User: The target is a CUB domain from the Drosophila cubilin homolog: CGGQFYNTEGIFSNPFYPNNVRNNSECQWIVRVPSNNVVFLTFEVFNLGSKTTCHTDYLQILEQDATGEEREMRRFCGEDNPKYYKSRRSQVLVRFHKTVNYDGIGWVIRFAGV

The starting binder is a nanobody: QVQLQESGGGLVQAGGSLRLSCATSTHLSDLSLVAWFRQAPGKEREFVAVLLIKDDTADYANSVKNRFTISRDNAKNTVYLQMNSLKPEDTAVYYCAAWLRVNVGNLRNSRLNWGQGTQVTVSS

A model of the two together, with the target as the first chain:
């Protein structure tokens, strides 16, 4: 599960949105925009369930530095919509972690290179 | 699709103020966000400010924080960029851009729509 994007804009969601599959999973999306741009993300939908499950059911935003090492920039969970994220570099990694107990509505991310 | 038209650019002395307008072809409630970008000659386009339409959350580039303010007028379907304490380095073509709101069940309508730009020149 997950994917790679080489487009200057697009949209993606948790697998099977708006449905929920009861499994343990970790999915990753890689968003690559032109090197003279950064990635602008908006969260059109965001609900990962109760705040009490943030240790298992969460969405990470990561960026790689010039040496290729990953750095977690943000971690989102619960019901509060983060609204947007503006990256520092031209590539963003989005990781979604969930368990069989995950009961969130889901999430939908729109992106553009800006 | 949404059409965007910038206006309000011009020549101003350093320390002066201008207000840019971004008129939209739709009600603002049909948009998810409106943002301002700028491009100086020989430089890459850079982010200036963004307004999230649903709740009026605003954010700004560090270089313009506390000098620029983004706002809107729903009756006129217009988003504004108030630019105060202008510096020569603010000289650029300013563009507005917008996303239409995402309709549930149709995730393919994601194109960022751009205006034509308005020139701002700040003399020293």
């Amino acid at each position: 599960c997950g994917g790679q994007f080489y487009n200057t804009e697009g949209i993606f969601s948790n697998p099977f949105y708006p449905n929920n599959v009861r499994n343990n999973s970790e999915c990753q999306w890689i968003v690559r925009v032109p090197s003279n741009n950064v990635v602008f993300l908006t969260f059109e939908v965001f609900n990962l369930g109760s705040k009490t499950t943030c240790h298992t059911d969460y969405l990470q935003i990561l960026e790689q530095d010039a040496t290729g090492e990953e750095r977690e920039m943000r971690r989102f969970c619960g019901e509060d919509n983060p609204k947007y994220y503006k990256s520092r570099r031209s590539q963003v990694l989005v990781r979604f972690h969930k368990t069989v107990n995950y009961d969130g509505i889901g999430w939908v991310i729109r992106f553009a290179g800006v | 699709q949404v059409q965007l038209q910038e206006s309000g650019g011009g020549l101003v002395q350093a320390g002066g103020s201008l207000r840019l307008s971004c008129a939209t072809s739709t009600h603002l409630s049909d948009l998810s966000l409106v943002a301002w970008f700028r491009q100086a000659p020989g430089k890459e386009r850079e982010f200036v400010a963004v307004l999230l339409i649903k709740d009026d959350t605003a954010d700004y580039a560090n270089s313009v924080k506390n000098r620029f303010t983004i706002s809107r007028d729903n009756a006129k379907n217009t988003v504004y960029l108030q630019m105060n304490s202008l510096k020569p380095e603010d000289t650029a073509v300013y563009y507005c851009a917008a996303w239409l709101r995402v309709n549930v069940g149709n995730l393919r309508n994601s194109r960022l729509n751009w205006g034509q730009g308005t020139q701002v020149t700040v003399s020293s």

How does it sit?

Reply: Numbering each chain sequentially, the binder's CDR3 lies across target strands around Glu9, Ile11 and Arg110, while CDR2 meets target Phe40, Lys83 and Tyr84. All structures and binding changes here are computed predictions, not observations.

User: Binder Thr57 hydrogen-bonds to target Lys83, and Arg111 salt-bridges target Glu9. Do Thr57 to Ile and Arg111 to Lys compromise recognition?

Reply: No, predicted recognition improves. Both polar links give way to simple packing, so neither seems essential. This design becomes the template, the best so far, on which further mutations are made.

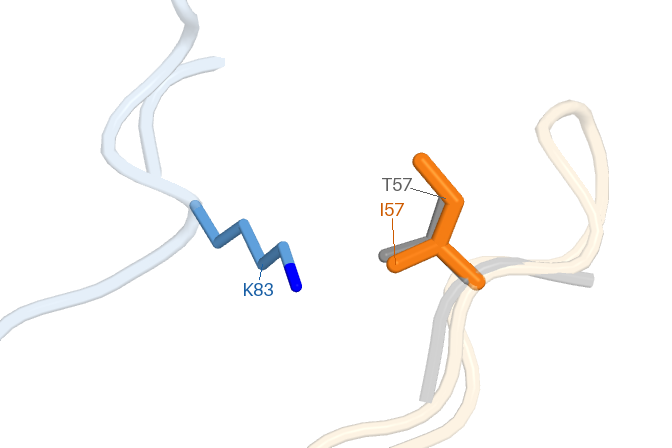
Thr57 to Ile beside target Lys83, with old side chains gray, new ones orange and target residues blue. Each close-up shows one of several predicted models, with close polar atoms joined by dashes; the discussion ignores those that don't recur across predictions.

User: Leu112 touches target Ala112 and bonds through its backbone to target Glu9. What would you expect from Leu112 to Gln?

Reply: Probably weaker binding. The pose shifts and Gln merely rests against Glu9, suggesting that the lost backbone bond matters. The template stays.

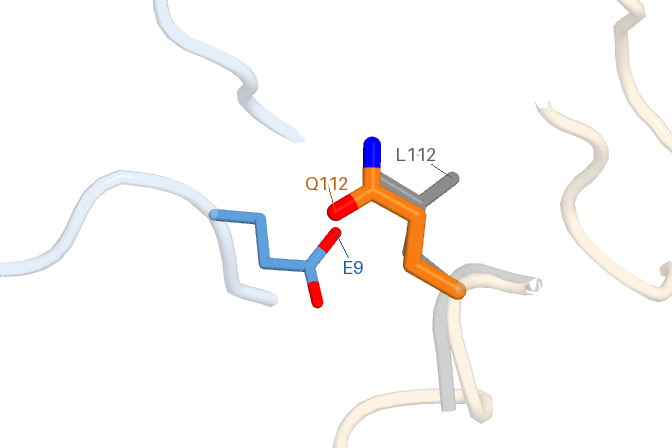
Leu112 to Gln near target Glu9.

User: Leu33 touches target Thr42, and Asn109 meets target Gly10, Ile11 and Arg110. Would Leu33 to Glu with Asn109 to Arg hold more firmly?

Reply: No, far less firmly in the model, which finds no reliable pose. Arg may be repelled by target Arg110, but either mutation could be responsible.

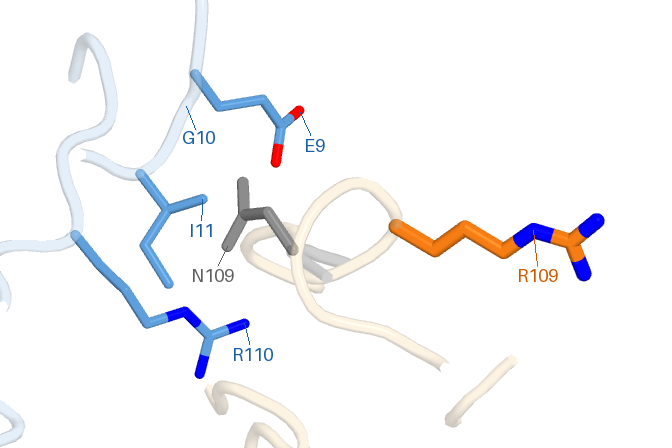
Asn109 to Arg amid target Glu9, Gly10, Ile11 and Arg110.

User: Leu100's backbone bonds to target Arg110, and Leu107 covers target Ile11, Tyr17 and Val108. Do Leu100 to Asp and Leu107 to Asn compromise recognition?

Reply: Yes, predicted recognition suffers. Asp keeps the backbone bond, but Asn reaches only Ile11, perhaps too small and polar for this hydrophobic patch.

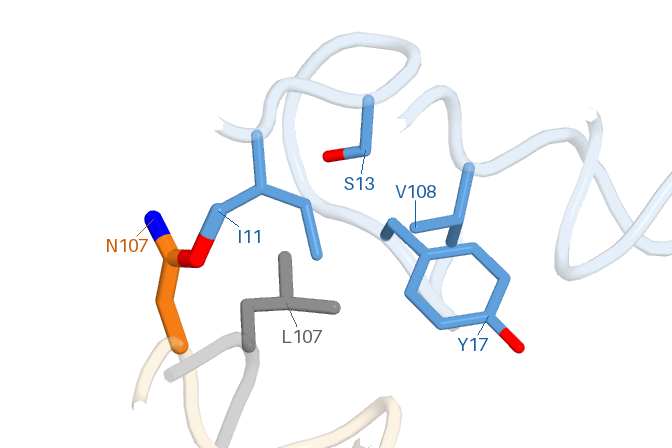
Leu107 to Asn near target Ile11, Tyr17 and Val108.

User: Asp59 leans on target Tyr84, and Val102 on target Ile11, Glu44 and Arg110. What should Asp59 to Asn with Val102 to Glu do?

Reply: Probably weaken binding greatly, as no convincing pose emerges. Glu would put a negative charge next to target Glu44, a plausible conflict.

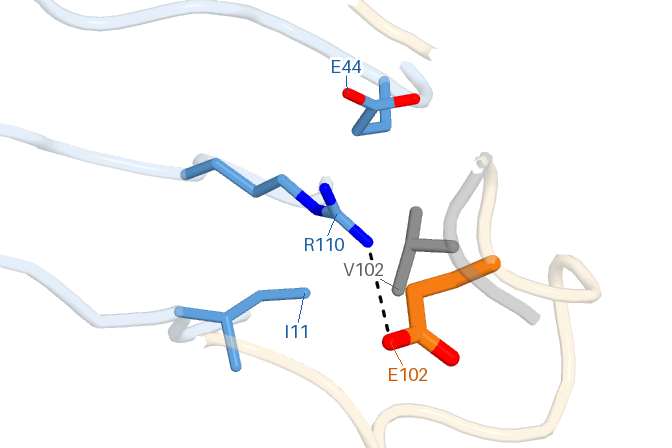
Val102 to Glu among target Ile11, Glu44 and Arg110.

User: Would Asp59 to Asn alone, beside target Tyr84, give a firmer hold?

Reply: Yes, a much firmer predicted hold. The pose shifts, and Asn touches target Phe40 and hydrogen-bonds to target Lys86. A neutral amide may be easier to bury here than a carboxylate. This also implicates Glu102 in the previous loss. Asn59 joins the template.

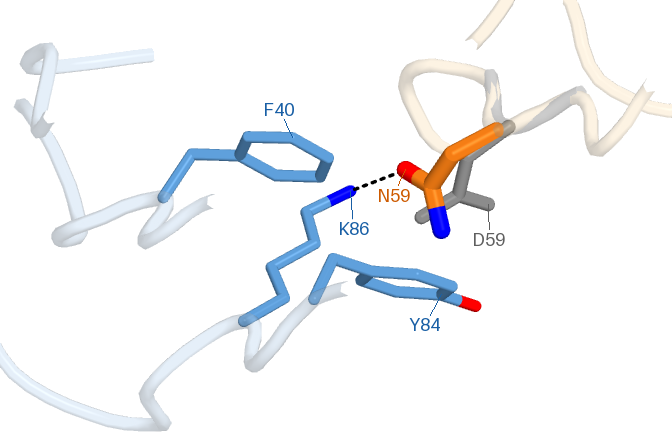
Asp59 to Asn with target Phe40, Tyr84 and Lys86.

User: Leu52 contacts target Phe40, Lys83 and Tyr84, and Leu107 now contacts target Tyr17 and Val108. Do Leu52 to His and Leu107 to Ile compromise recognition?

Reply: Yes, severely: the prediction settles on no dependable pose. Polar His may suit that largely aromatic surface poorly, though Ile could contribute.

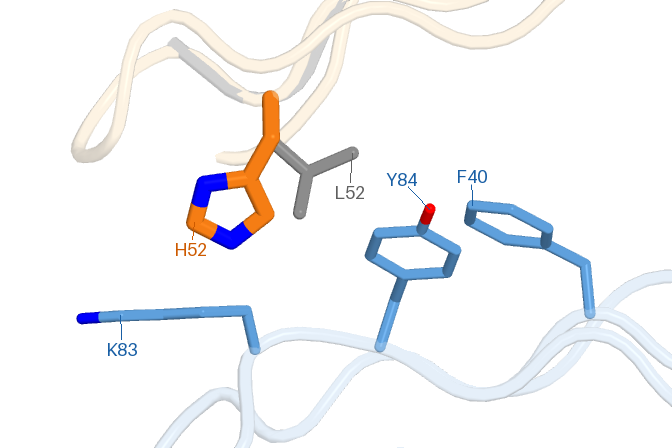
Leu52 to His beside target Phe40, Lys83 and Tyr84.

User: Asp56 has no lasting contact, while Ser110 touches target Gly10 and Ile11. What would you expect from Asp56 to Gly with Ser110 to Asn?

Reply: Probably weaker binding. Gly stays clear of the target. The new Asn hydrogen-bonds to target Arg110, but binder Asn109 loses its backbone bond there, so the trade may gain nothing. Gly could also loosen CDR2.

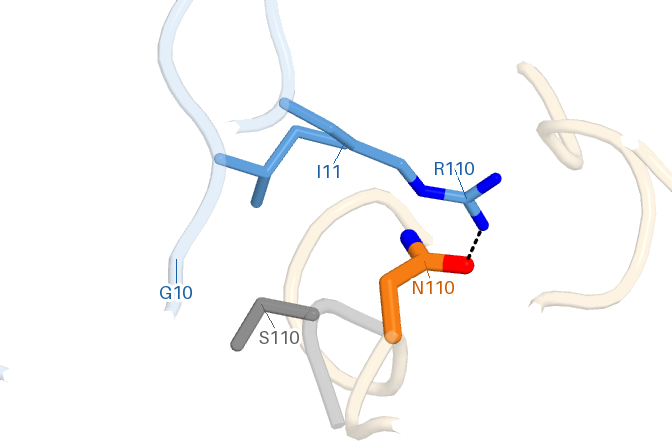
Ser110 to Asn near target Gly10, Ile11 and Arg110.

User: Asn109's backbone bonds to target Arg110, and Leu112's to target Glu9. Would Asn109 to Tyr with Leu112 to Phe grip more firmly?

Reply: Yes, the predicted grip is firmer. Tyr lies over target Gly10, Ile11 and Arg110, while Phe keeps the backbone bond and adds target Ala112. Broad rings plausibly cover these strands better, though their shares cannot be separated. Both enter the template.

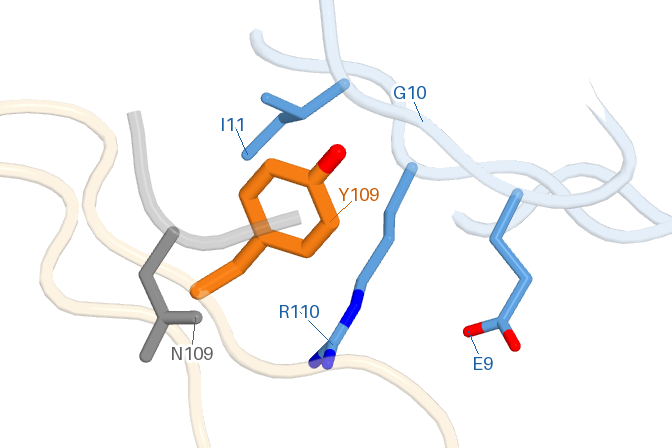
Asn109 to Tyr over target Glu9, Gly10, Ile11 and Arg110.

User: Asn59 now hydrogen-bonds to target Tyr84 and Lys86, and Val104 touches target Val45. Do Asn59 to Asp and Val104 to Tyr compromise recognition?

Reply: Yes, predicted recognition falls sharply. Asp salt-bridges Lys86 but loses the Tyr84 hydrogen bond, while Tyr adds contact with target Glu44. The earlier preference for Asn makes Asp the likelier cause, despite its charge pairing.

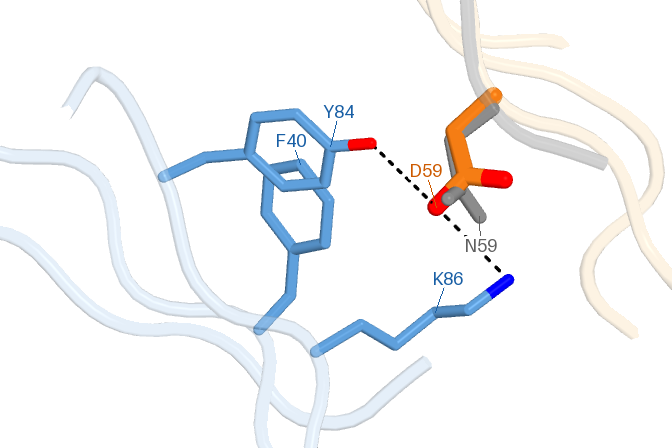
Asn59 to Asp with target Phe40, Tyr84 and Lys86.

User: Lys111 and Phe112 both touch target Glu9, and Phe112 also reaches target Ala112. What should Lys111 to Arg with Phe112 to Arg do?

Reply: Probably nothing much. Arg111 still touches Glu9. Arg112 keeps the backbone bond, salt-bridges Glu9 and bonds to target Gly113's backbone, perhaps offsetting the lost ring. The template is unchanged.

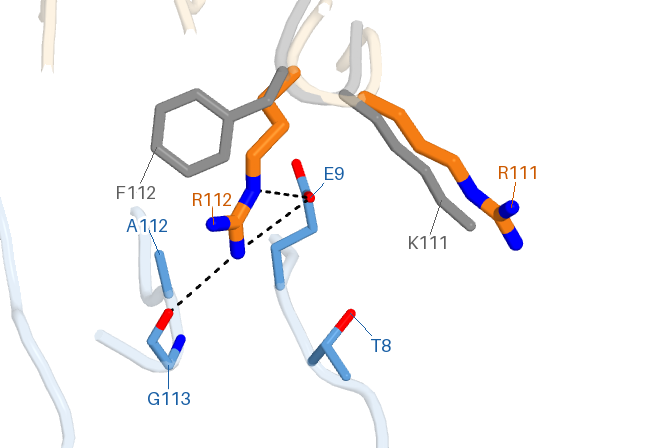
Lys111 to Arg and Phe112 to Arg near target Glu9, Ala112 and Gly113.

User: Ile57 rests on target Lys83 and Tyr84. Trp99 spans target Thr42, Arg110, Phe111 and Ala112 and hydrogen-bonds to target Glu9. Would Ile57 to Val with Trp99 to Thr hold more firmly?

Reply: No, far less firmly, by prediction. Val retains only Tyr84, and Thr only Arg110. Removing the large indole probably hollows out the interface, although both side chains shrink.

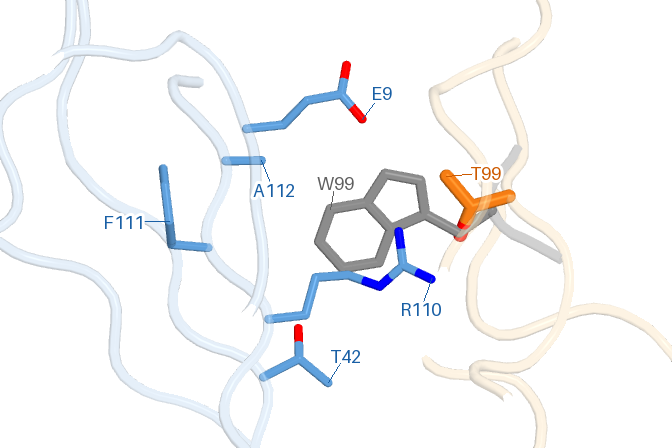
Trp99 to Thr amid target Glu9, Thr42, Arg110, Phe111 and Ala112.

User: Leu100 has its backbone bond to target Arg110, and Leu107 covers target Ile11, Tyr17 and Val108. Do Leu100 to Gln and Leu107 to Ile compromise recognition?

Reply: Yes, modelled recognition declines. Both positions keep their partners, so the contacts do not explain it.

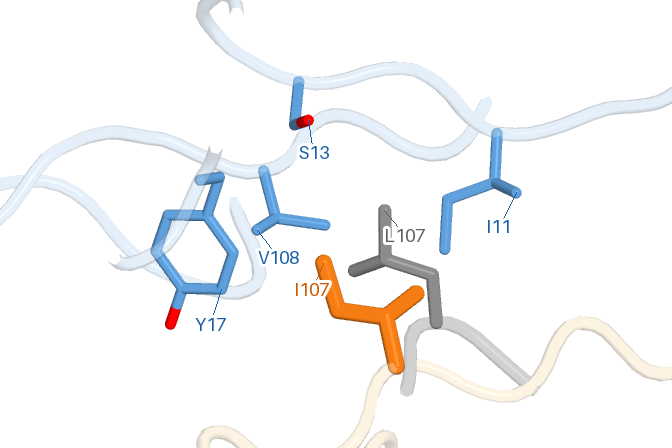
Leu107 to Ile near target Ile11, Tyr17 and Val108.

User: What would you expect from Asn59 to Ala, where Asn bonds to target Tyr84 and Lys86?

Reply: Probably much weaker binding. Ala touches Tyr84 but forms neither hydrogen bond, and nearby binder residues lose target Phe40. Neutrality alone seems insufficient without the amide.

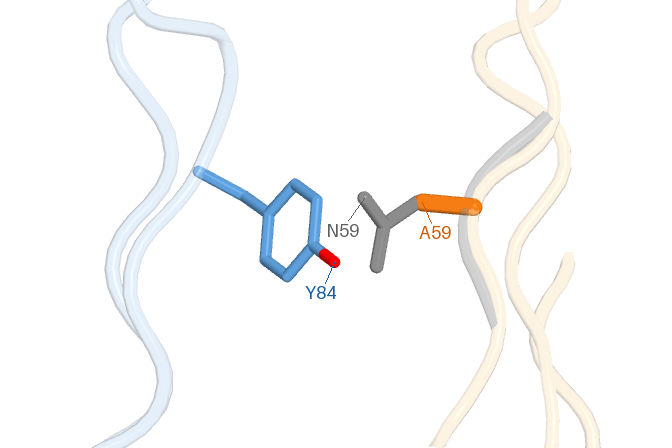
Asn59 to Ala beside target Tyr84.

User: Val104 sits against target Val45. Would Val104 to Gly hold more firmly?

Reply: No, less firmly in the model. Gly leaves Val45 and only grazes target Tyr17, suggesting that this small hydrophobic contact is useful.

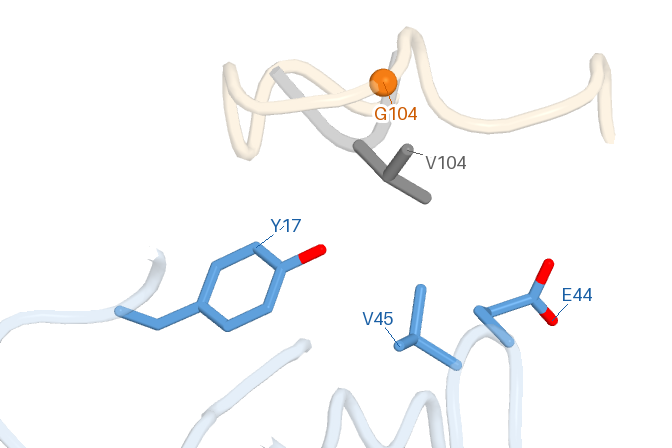
Val104 to Gly near target Tyr17, Glu44 and Val45.

User: Leu33 only brushes target Phe40 and Thr42. Does Leu33 to Lys compromise recognition?

Reply: Yes, drastically, with no trustworthy pose predicted. Such light contact cannot explain that. Leu may instead support the binder's loops, or sit where charge is hard to accommodate.

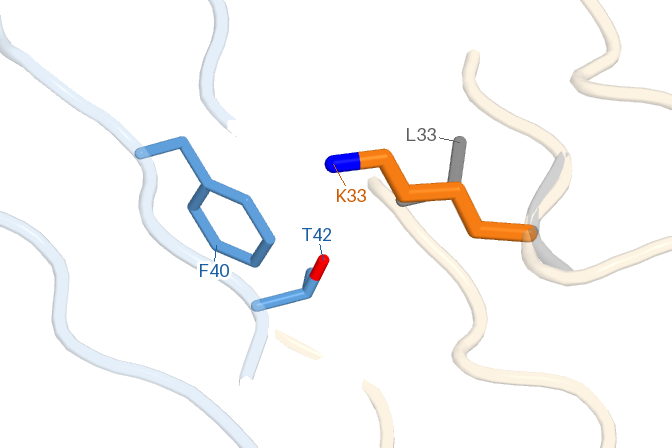
Leu33 to Lys beside target Phe40 and Thr42.

User: Leu33 skims that same surface, and Phe112 lies on target Glu9 and Ala112. What should Leu33 to Val with Phe112 to Leu do?

Reply: Probably weaken binding greatly. Val makes no persistent contact, and Leu keeps only the backbone bond to Glu9. Lost bulk at either position could be responsible.

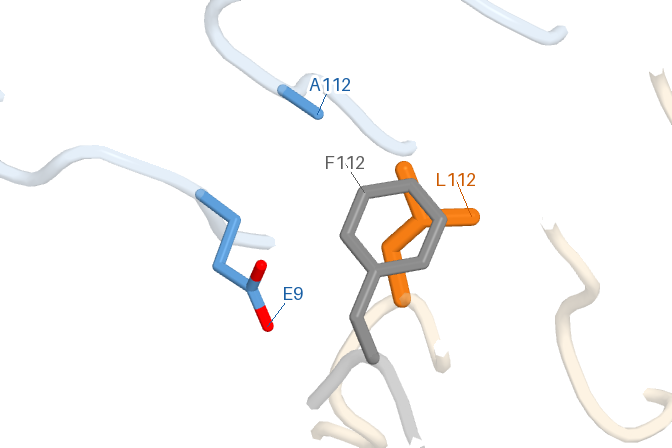
Phe112 to Leu near target Glu9 and Ala112.

User: Leu100's backbone meets target Arg110, and Val104 meets target Val45. Would Leu100 to Glu with Val104 to Gly hold more firmly?

Reply: No, the predicted hold is weaker. Glu keeps the backbone bond without salt-bridging Arg110, and Gly trades Val45 for a backbone bond to target Tyr17. Since Gly loses ground alone, it may account for the decline.

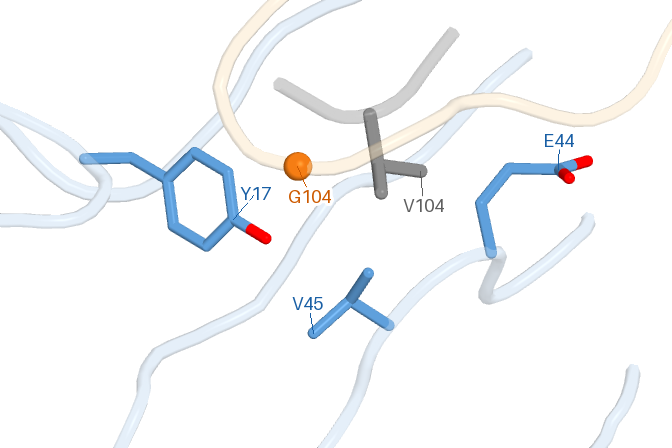
Val104 to Gly with target Tyr17, Glu44 and Val45.

User: Which design is best overall?

Reply: The template carrying Ile57, Asn59, Tyr109, Lys111 and Phe112, predicted to bind far better than the start: QVQLQESGGGLVQAGGSLRLSCATSTHLSDLSLVAWFRQAPGKEREFVAVLLIKDDIANYANSVKNRFTISRDNAKNTVYLQMNSLKPEDTAVYYCAAWLRVNVGNLRYSKFNWGQGTQVTVSS

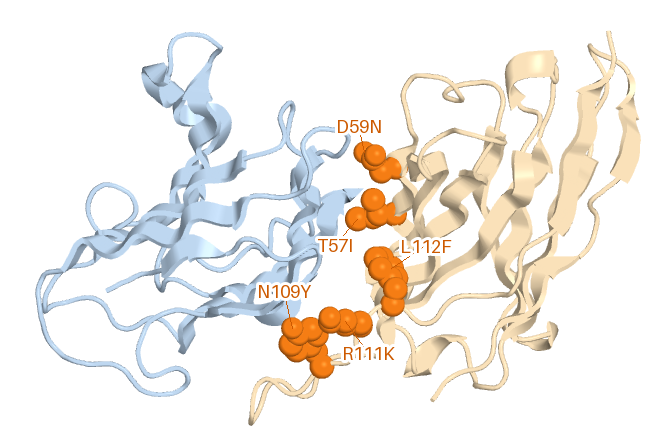
The final complex, target pale blue and binder pale orange, with mutated side chains as orange spheres.

User: What does this target want from a binder?

Reply: The predictions favor two well-packed patches. In CDR2, the clearest preference is Asn59, a neutral amide bonding to target Tyr84 and Lys86, with hydrophobic Leu52 and Ile57 nearby.

In CDR3, they favor Trp99 across the strand around target Arg110, aliphatic Val102, Val104 and Leu107, and Tyr109 over target Gly10 and Ile11. Position 112 appears to need its backbone bond to target Glu9 and a large side chain, Phe or possibly Arg. Much of this evidence comes from paired mutations.

They argue against replacing Leu33, putting Asp or Ala at 59, placing an acid at 102, or shrinking the hydrophobic contacts. Designs with polar replacements for Leu100 also fare worse, and an added salt bridge is no guarantee of stronger predicted binding.